# Binder substitutions against a DUF2267 domain-containing protein

The target is a DUF2267 domain-containing protein from Candidatus Parcubacteria bacterium.

Target sequence: MPKTTLDTFDASIQKTNIMLKAVEDRFGWHDRNKAYLALRAVLTTLRDRLTPEHALGLGAQLPMIVRGFYYEGWRPQQTPLKMNKDEFVGEVERQINPMTYDMETEEMIKGVVAIVQDYTDPNEMRKIKKTLPEGIQNMLVPA

Starting minibinder: SDQVDENFVDLAEGALKMAVLHLIENEGVPPSALTLENPAFRAFIREVVRKLAKLEFDDPDEELVDRLFERLIRRLQ

Backbone model:
């Protein structure tokens, strides 16, 4: 049966669990679903702000399971969506209700991005950040 | 809740698509075998659901896995 795929999936489960737990721990959350929604909101908003080439480059560095929801709903012909900082924050807030967390959304974004960066090539992340407006770049610097 | 189940099924659908791509590209499974009529493929989907349920829920039992699996199957039809 598909043992190689199931082994790859198991490895992605372990990496995804670590990433989601890191989100929970960073914010003092005890809600795996909230951690998932926060991670999804930040990643898909960033995806849509990037050129298709850079979005694919970032996606290739994500665990298989995370890559799955990172690509869901992606419409690359409509990207990059030219968002300023406030619009980026607004899109994240549309996807995860800011009343469910007790910090500014910008601080939540910074925390999630810091966790994502542990899984990415620093050189690729620097290249991606340089393509973004300064207000968005500042949110991608670890808090 | 129904919203938590729907959030799970969204995640599971995306994860399944990546797993299916891996089956085709790395294990040489023909796309024609990846149909809900194939019991082996349904068993694979169920195992994916079980693994994802352990990721999202505390100590999921087989009744939860069954419910989430059936919900995903309906989404895929």
């Amino acid at each position: 049966m598909p043992k190689t795929t199931l082994d790859t999936f198991d490895a992605s489960i372990q990496k995804t669990n670590i990433m989601l737990k890191a989100v929970e721990d960073r914010f003092g959350w005890h809600d795996r679903n909230k951690a998932y929604l926060a991670l999804r909101a930040v990643l898909t908003t960033l995806r849509d702000r990037l050129t298709p080439e850079h979005a694919l480059g970032l996606g290739a560095q994500l665990p298989m399971i995370v890559r799955g929801f990172y690509y869901e709903g992606w419409r690359p012909q409509q990207t990059p969506l030219k968002m300023n900082k406030d619009e980026f924050v607004g899109e994240v807030e549309r996807q995860i209700n800011p009343m469910t967390y007790d910090m500014e959304t910008e601080e939540m974004i910074k925390g999630v991005v810091a966790i994502v960066q542990d899984y990415t090539d620093p050189n690729e992340m620097r290249k991606i950040k340089k393509t973004l407006p300064e207000g968005i770049q500042n949110m991608l610097v670890p808090a | 809740s129904d919203q938590v189940d729907e959030n799970f099924v969204d995640l599971a659908e995306g994860a399944l698509k990546m797993a299916v791509l891996h089956l085709i590209e790395n294990e040489g499974v023909p796309p024609s075998a990846l149909t809900l009529e194939n019991p082996a493929f349904r068993a694979f989907i169920r195992e994916v659901v079980r693994k994802l349920a352990k990721l999202e829920f505390d100590d999921p039992d087989e009744e939860l896995v069954d419910r989430l699996f059936e919900r995903l199957i309906r989404r895929l039809q």

Every structure and binding outcome here is a computed prediction, not a measurement.

## E27D

Q: Binder E27, in helix 1, touches target P2 and T4 and hydrogen-bonds to T5's side chain and backbone. Any predicted binding penalty from E27D?

A: None; it's a bonus, and D27 carries forward. Both D27 and binder F44 lose contact with P2, but the T5 bonds survive. The shorter acid may hold them with less flexibility to give up.

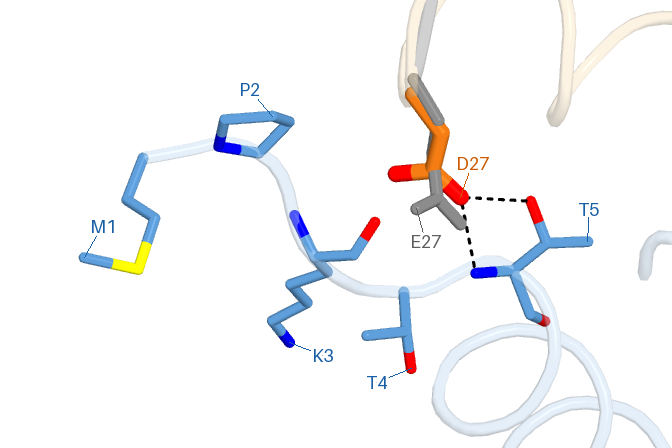
E27D beside target M1 through T5, with the old side chain gray, the new one orange and target residues blue. Only one of the repeated predictions is pictured each time, with dashes for its possible hydrogen bonds; the text counts only contacts that most of the models share.

## A19W and L23Y

Q: In helix 1, A19 meets target F9 and L23 meets target T5. Claim: the A19W/L23Y candidate and the best design so far bind about equally. True or false?

A: False; predicted binding is far worse, with no reliable placement on the target. Either ring could overcrowd the interface.

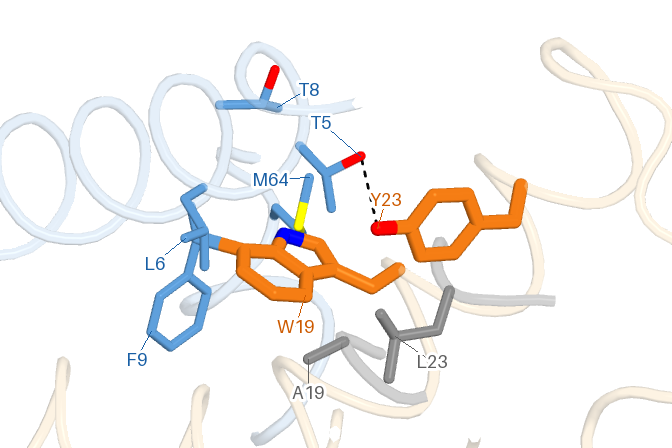
A19W and L23Y with target T5, L6, T8, F9 and M64.

## M18K and D27F

Q: M18, in helix 1, lies against target M64, R67, G68 and Y71, while D27 bonds to target T5. Can you tell me whether predicted binding gets worse or better with M18K and D27F?

A: Far worse, and the binding position becomes uncertain. Lysine brings positive charge near R67, and phenylalanine's ring cannot replace the hydrogen bonds; either might be responsible.

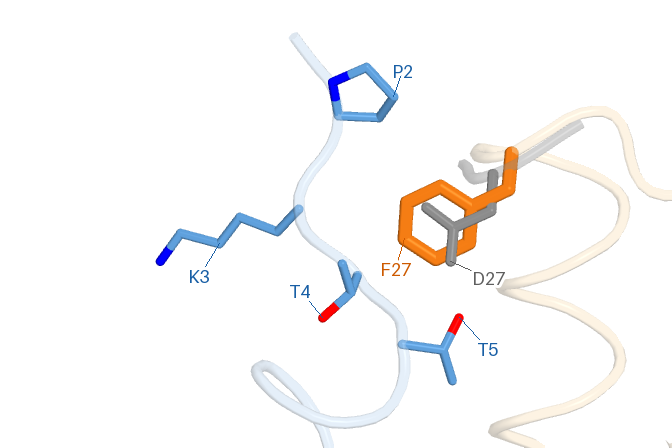
D27F, laid onto the earlier design's pose, with target P2 through T5.

## A19S and D27Q

Q: Again, A19 touches target F9 and D27 bonds to target T5. Any predicted penalty from A19S with D27Q?

A: Yes, a large one, and no convincing complex emerges. A hydroxyl may suit F9 poorly, or T5 may need an acidic partner.

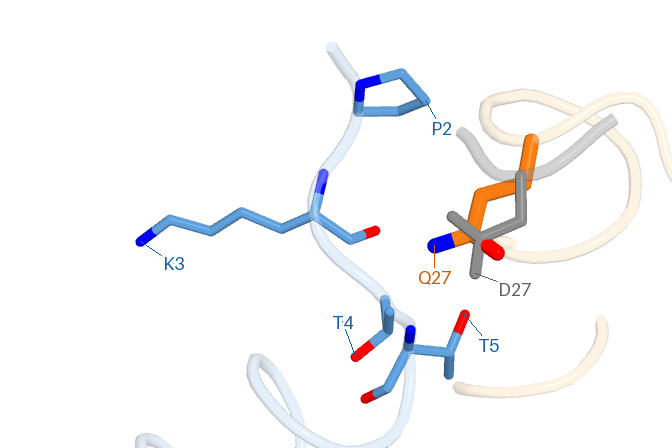
D27Q, laid onto the earlier design's pose, with target P2 through T5.

## E13D and H22F

Q: In helix 1, E13 sits near the like-charged target E72. H22 touches target T4, T5, T8 and M64, hydrogen-bonding to T5 and T8. True or false: E13D with H22F leaves binding about equal?

A: False; modelled binding is much worse. D13 remains near E72, while F22 touches T5, T8 and M64 without hydrogen bonds. Losing those bonds is a plausible cause, though D13 may contribute.

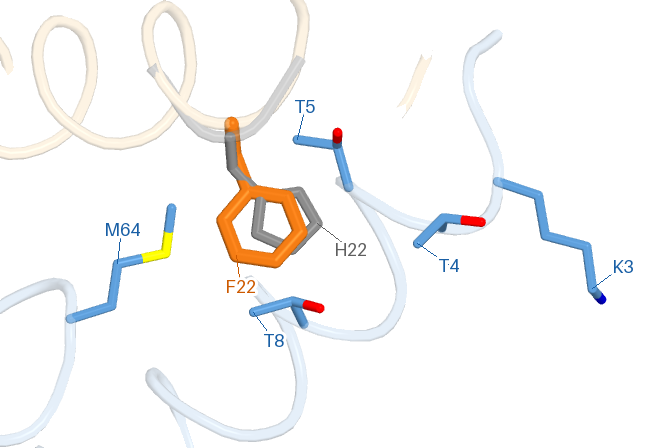
H22F with target T4, T5, T8 and M64.

## G14M

Q: G14, in helix 1, only grazes target G68 and E72. Does G14M make predicted binding worse or better?

A: Far worse, with no dependable bound arrangement. Glycine probably lets the helix approach so closely that methionine has no room.

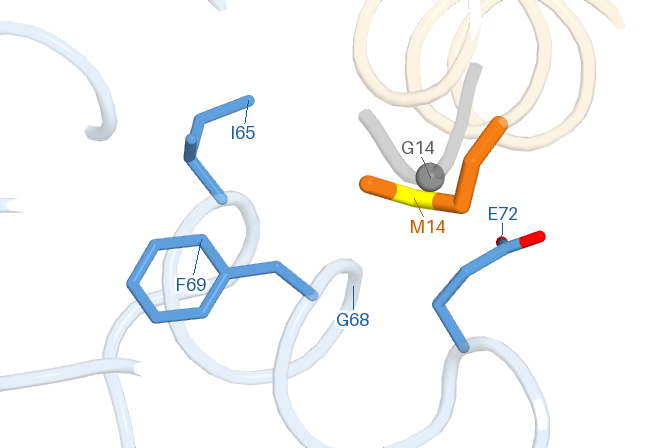
G14M with target I65, G68, F69 and E72.

## N7V

Q: N7, in helix 1, makes a backbone hydrogen bond with target Y36 and touches target L37. Any predicted penalty from N7V?

A: Yes, a penalty. V7 rests against Y36, but the bond and the L37 contact disappear. This spot seems to prefer a polar side chain to a branched, greasy one.

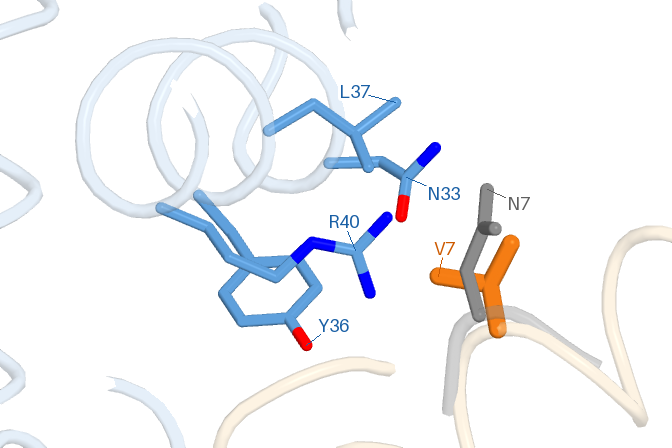
N7V with target N33, Y36, L37 and R40.

## L23A

Q: L23 leans on target T5. Claim: the L23A candidate and the best design so far bind about equally. True or false?

A: False; the candidate is predicted to bind better, and A23 stays. It touches target M1 and T5. Binder N7 gains a hydrogen bond to target R40, A15 reaches target I65, and V29 reaches target P2. Meanwhile A15 and L52 leave target F9, and F44 leaves T5. Removing bulk apparently lets the binder reseat itself.

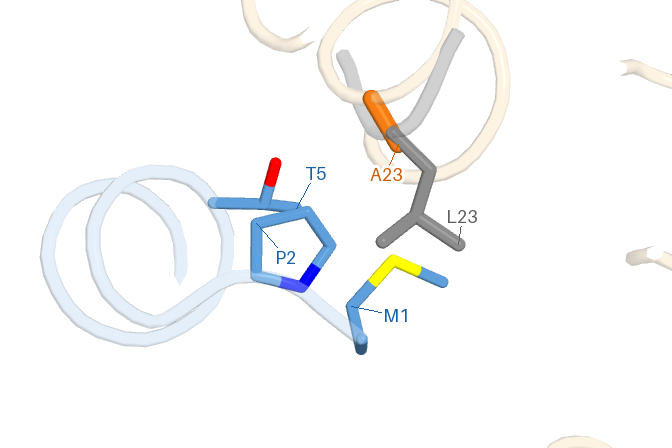
L23A with target M1, P2 and T5.

## L11Y

Q: L11, in helix 1, nestles against target Y36 and F69. Is predicted binding worse or better with L11Y?

A: Much worse. Y11 keeps both neighbors and adds target I65, but binder N7 loses target Y36, L37 and R40. The larger ring may pry that end of the helix away.

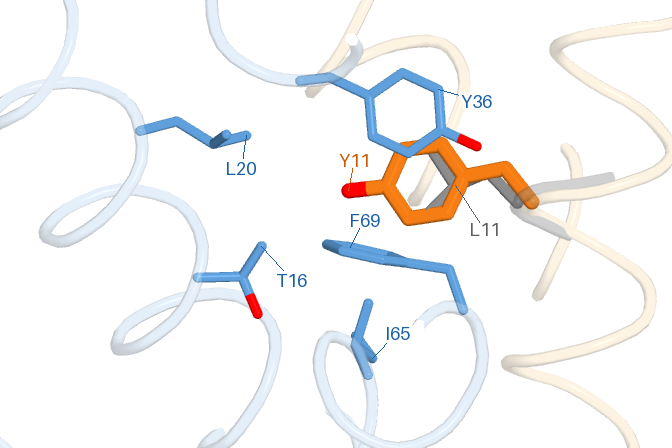
L11Y with target T16, L20, Y36, I65 and F69.

## K17R and F44I

Q: K17, in helix 1, forms a salt bridge with target E72, and F44, in helix 2, covers target M1 and L6. Any predicted penalty from K17R with F44I?

A: Yes, a heavy one, and the binder cannot be placed with confidence. Arginine keeps the charge, so the missing aromatic surface is a reasonable suspect, but neither substitution is tested alone.

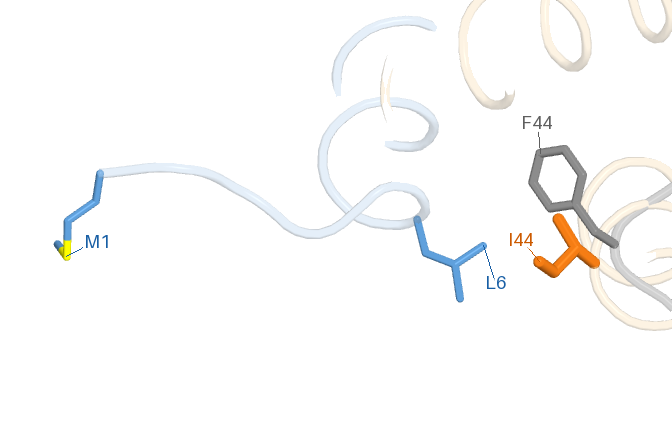
F44I with target M1 and L6.

## E13S and E56Q

Q: E13 still sits near target E72, and E56, in helix 2, contacts target Y36. True or false: E13S with E56Q leaves binding about equal?

A: False; predicted binding improves, and both carry forward. S13 just brushes E72, while Q56 lightly touches target L20, R32, N33 and Y36. Binder L11 gains a backbone hydrogen bond with Y36, L52 reaches target I13, and N7 loses its bond to target R40. Relieving repulsion from E72 could help, though the credit belongs to the pair.

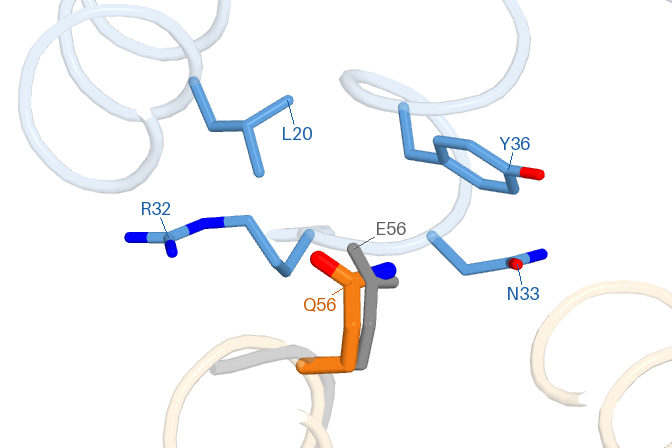
E56Q with target L20, R32, N33 and Y36.

## N7D

Q: N7 retains its backbone bond with target Y36 and its contact with target L37. Does predicted binding get worse or better with N7D?

A: Most likely neither, so N7 stays. D7 keeps both interactions and also touches and hydrogen-bonds to target N33. Similar size and polarity may make the two interchangeable.

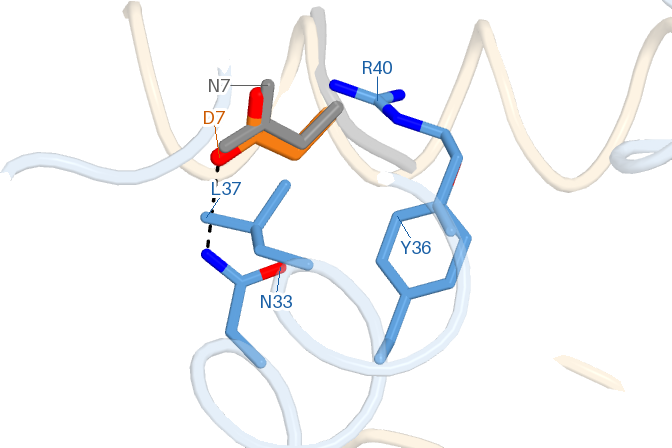
N7D with target N33, Y36, L37 and R40.

## V29A

Q: V29, in a binder loop, touches target P2. Any predicted penalty from V29A?

A: None, and no bonus either; V29 remains. A29 still reaches P2, and binder A23 gains P2 contact and a backbone bond with target T5, perhaps offsetting the lost bulk.

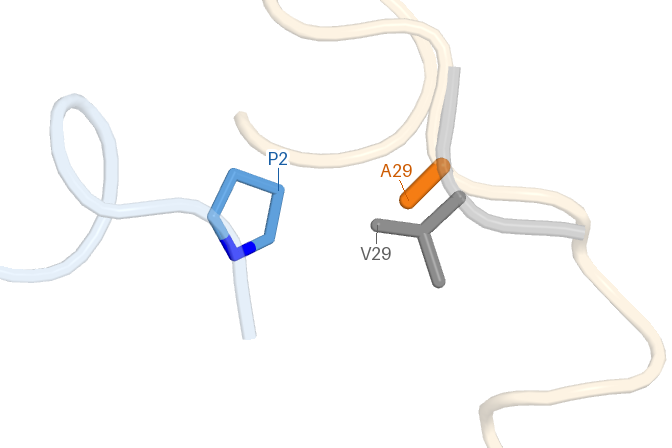
V29A with target P2.

## D10K

Q: D10, in helix 1, forms a salt bridge with target R40. Claim: the D10K candidate and the best design so far bind about equally. True or false?

A: True, as modelled, and D10 is kept. K10 puts like charge near R40, but binder R75 gains a salt bridge with target E72. That may compensate, or the original bridge may matter little.

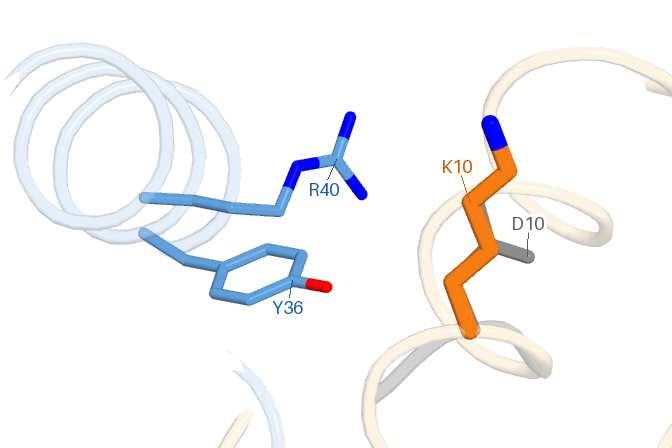
D10K with target Y36 and R40.

## L34F

Q: L34, in a binder loop, makes only glancing contact with target M1. Is predicted binding worse or better with L34F?

A: Most likely neither, so L34 stays. F34 settles against M1, and binder A23 reaches target P2. Covering a possibly mobile chain end may be worth little.

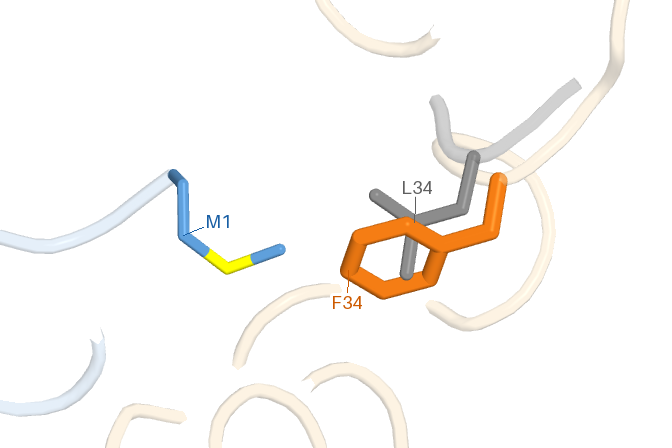
L34F with target M1.

## V48M

Q: V48, in helix 2, presses against target F9. Any predicted penalty from V48M?

A: None, and no bonus; V48 is retained. M48 still meets F9, though binder A15 loses target I65, and K51 and L52 lose target I13. The contacts don't explain why those losses are tolerated.

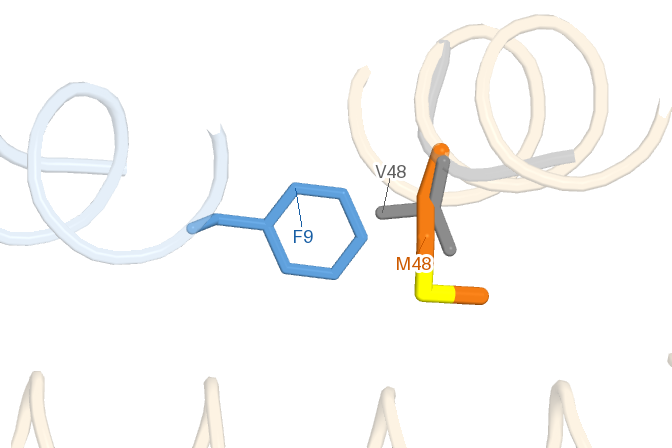
V48M with target F9.

## What this target wants

The best design overall carries E13S, L23A, E27D and E56Q. It is predicted to bind far better than the start, with a confidently modelled interface.

Final sequence: SDQVDENFVDLASGALKMAVLHAIENDGVPPSALTLENPAFRAFIREVVRKLAKLQFDDPDEELVDRLFERLIRRLQ

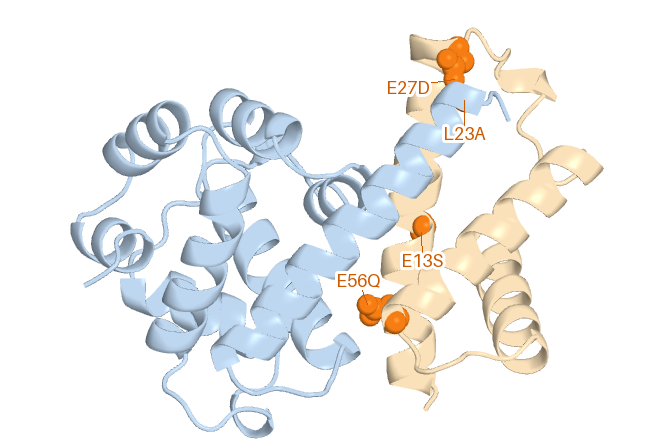
The final complex, with the target pale blue, the binder pale orange and changed side chains as orange spheres.

The predictions favor a short acid at binder position 27 to bond with target T4 and T5, alanine at 23, and probably a hydrogen-bonding H22. They also favor a polar residue at 7 and neutral residues at 13 and 56, a pair tested together.

Nonpolar contact comes from binder L11 against target Y36 and F69, M18 against target M64 and Y71, and F44 against target M1 and L6. Binder V48 and L52 cover target F9, and L55 meets target L20. Binder K17 pairs with target E72, while the charge at binder position 10 appears negotiable.

The predictions argue against added bulk at binder positions 11 and 14 and against valine at 7. Replacing A19, M18, H22, K17 or F44 calls for caution, though the evidence there comes only from paired substitutions.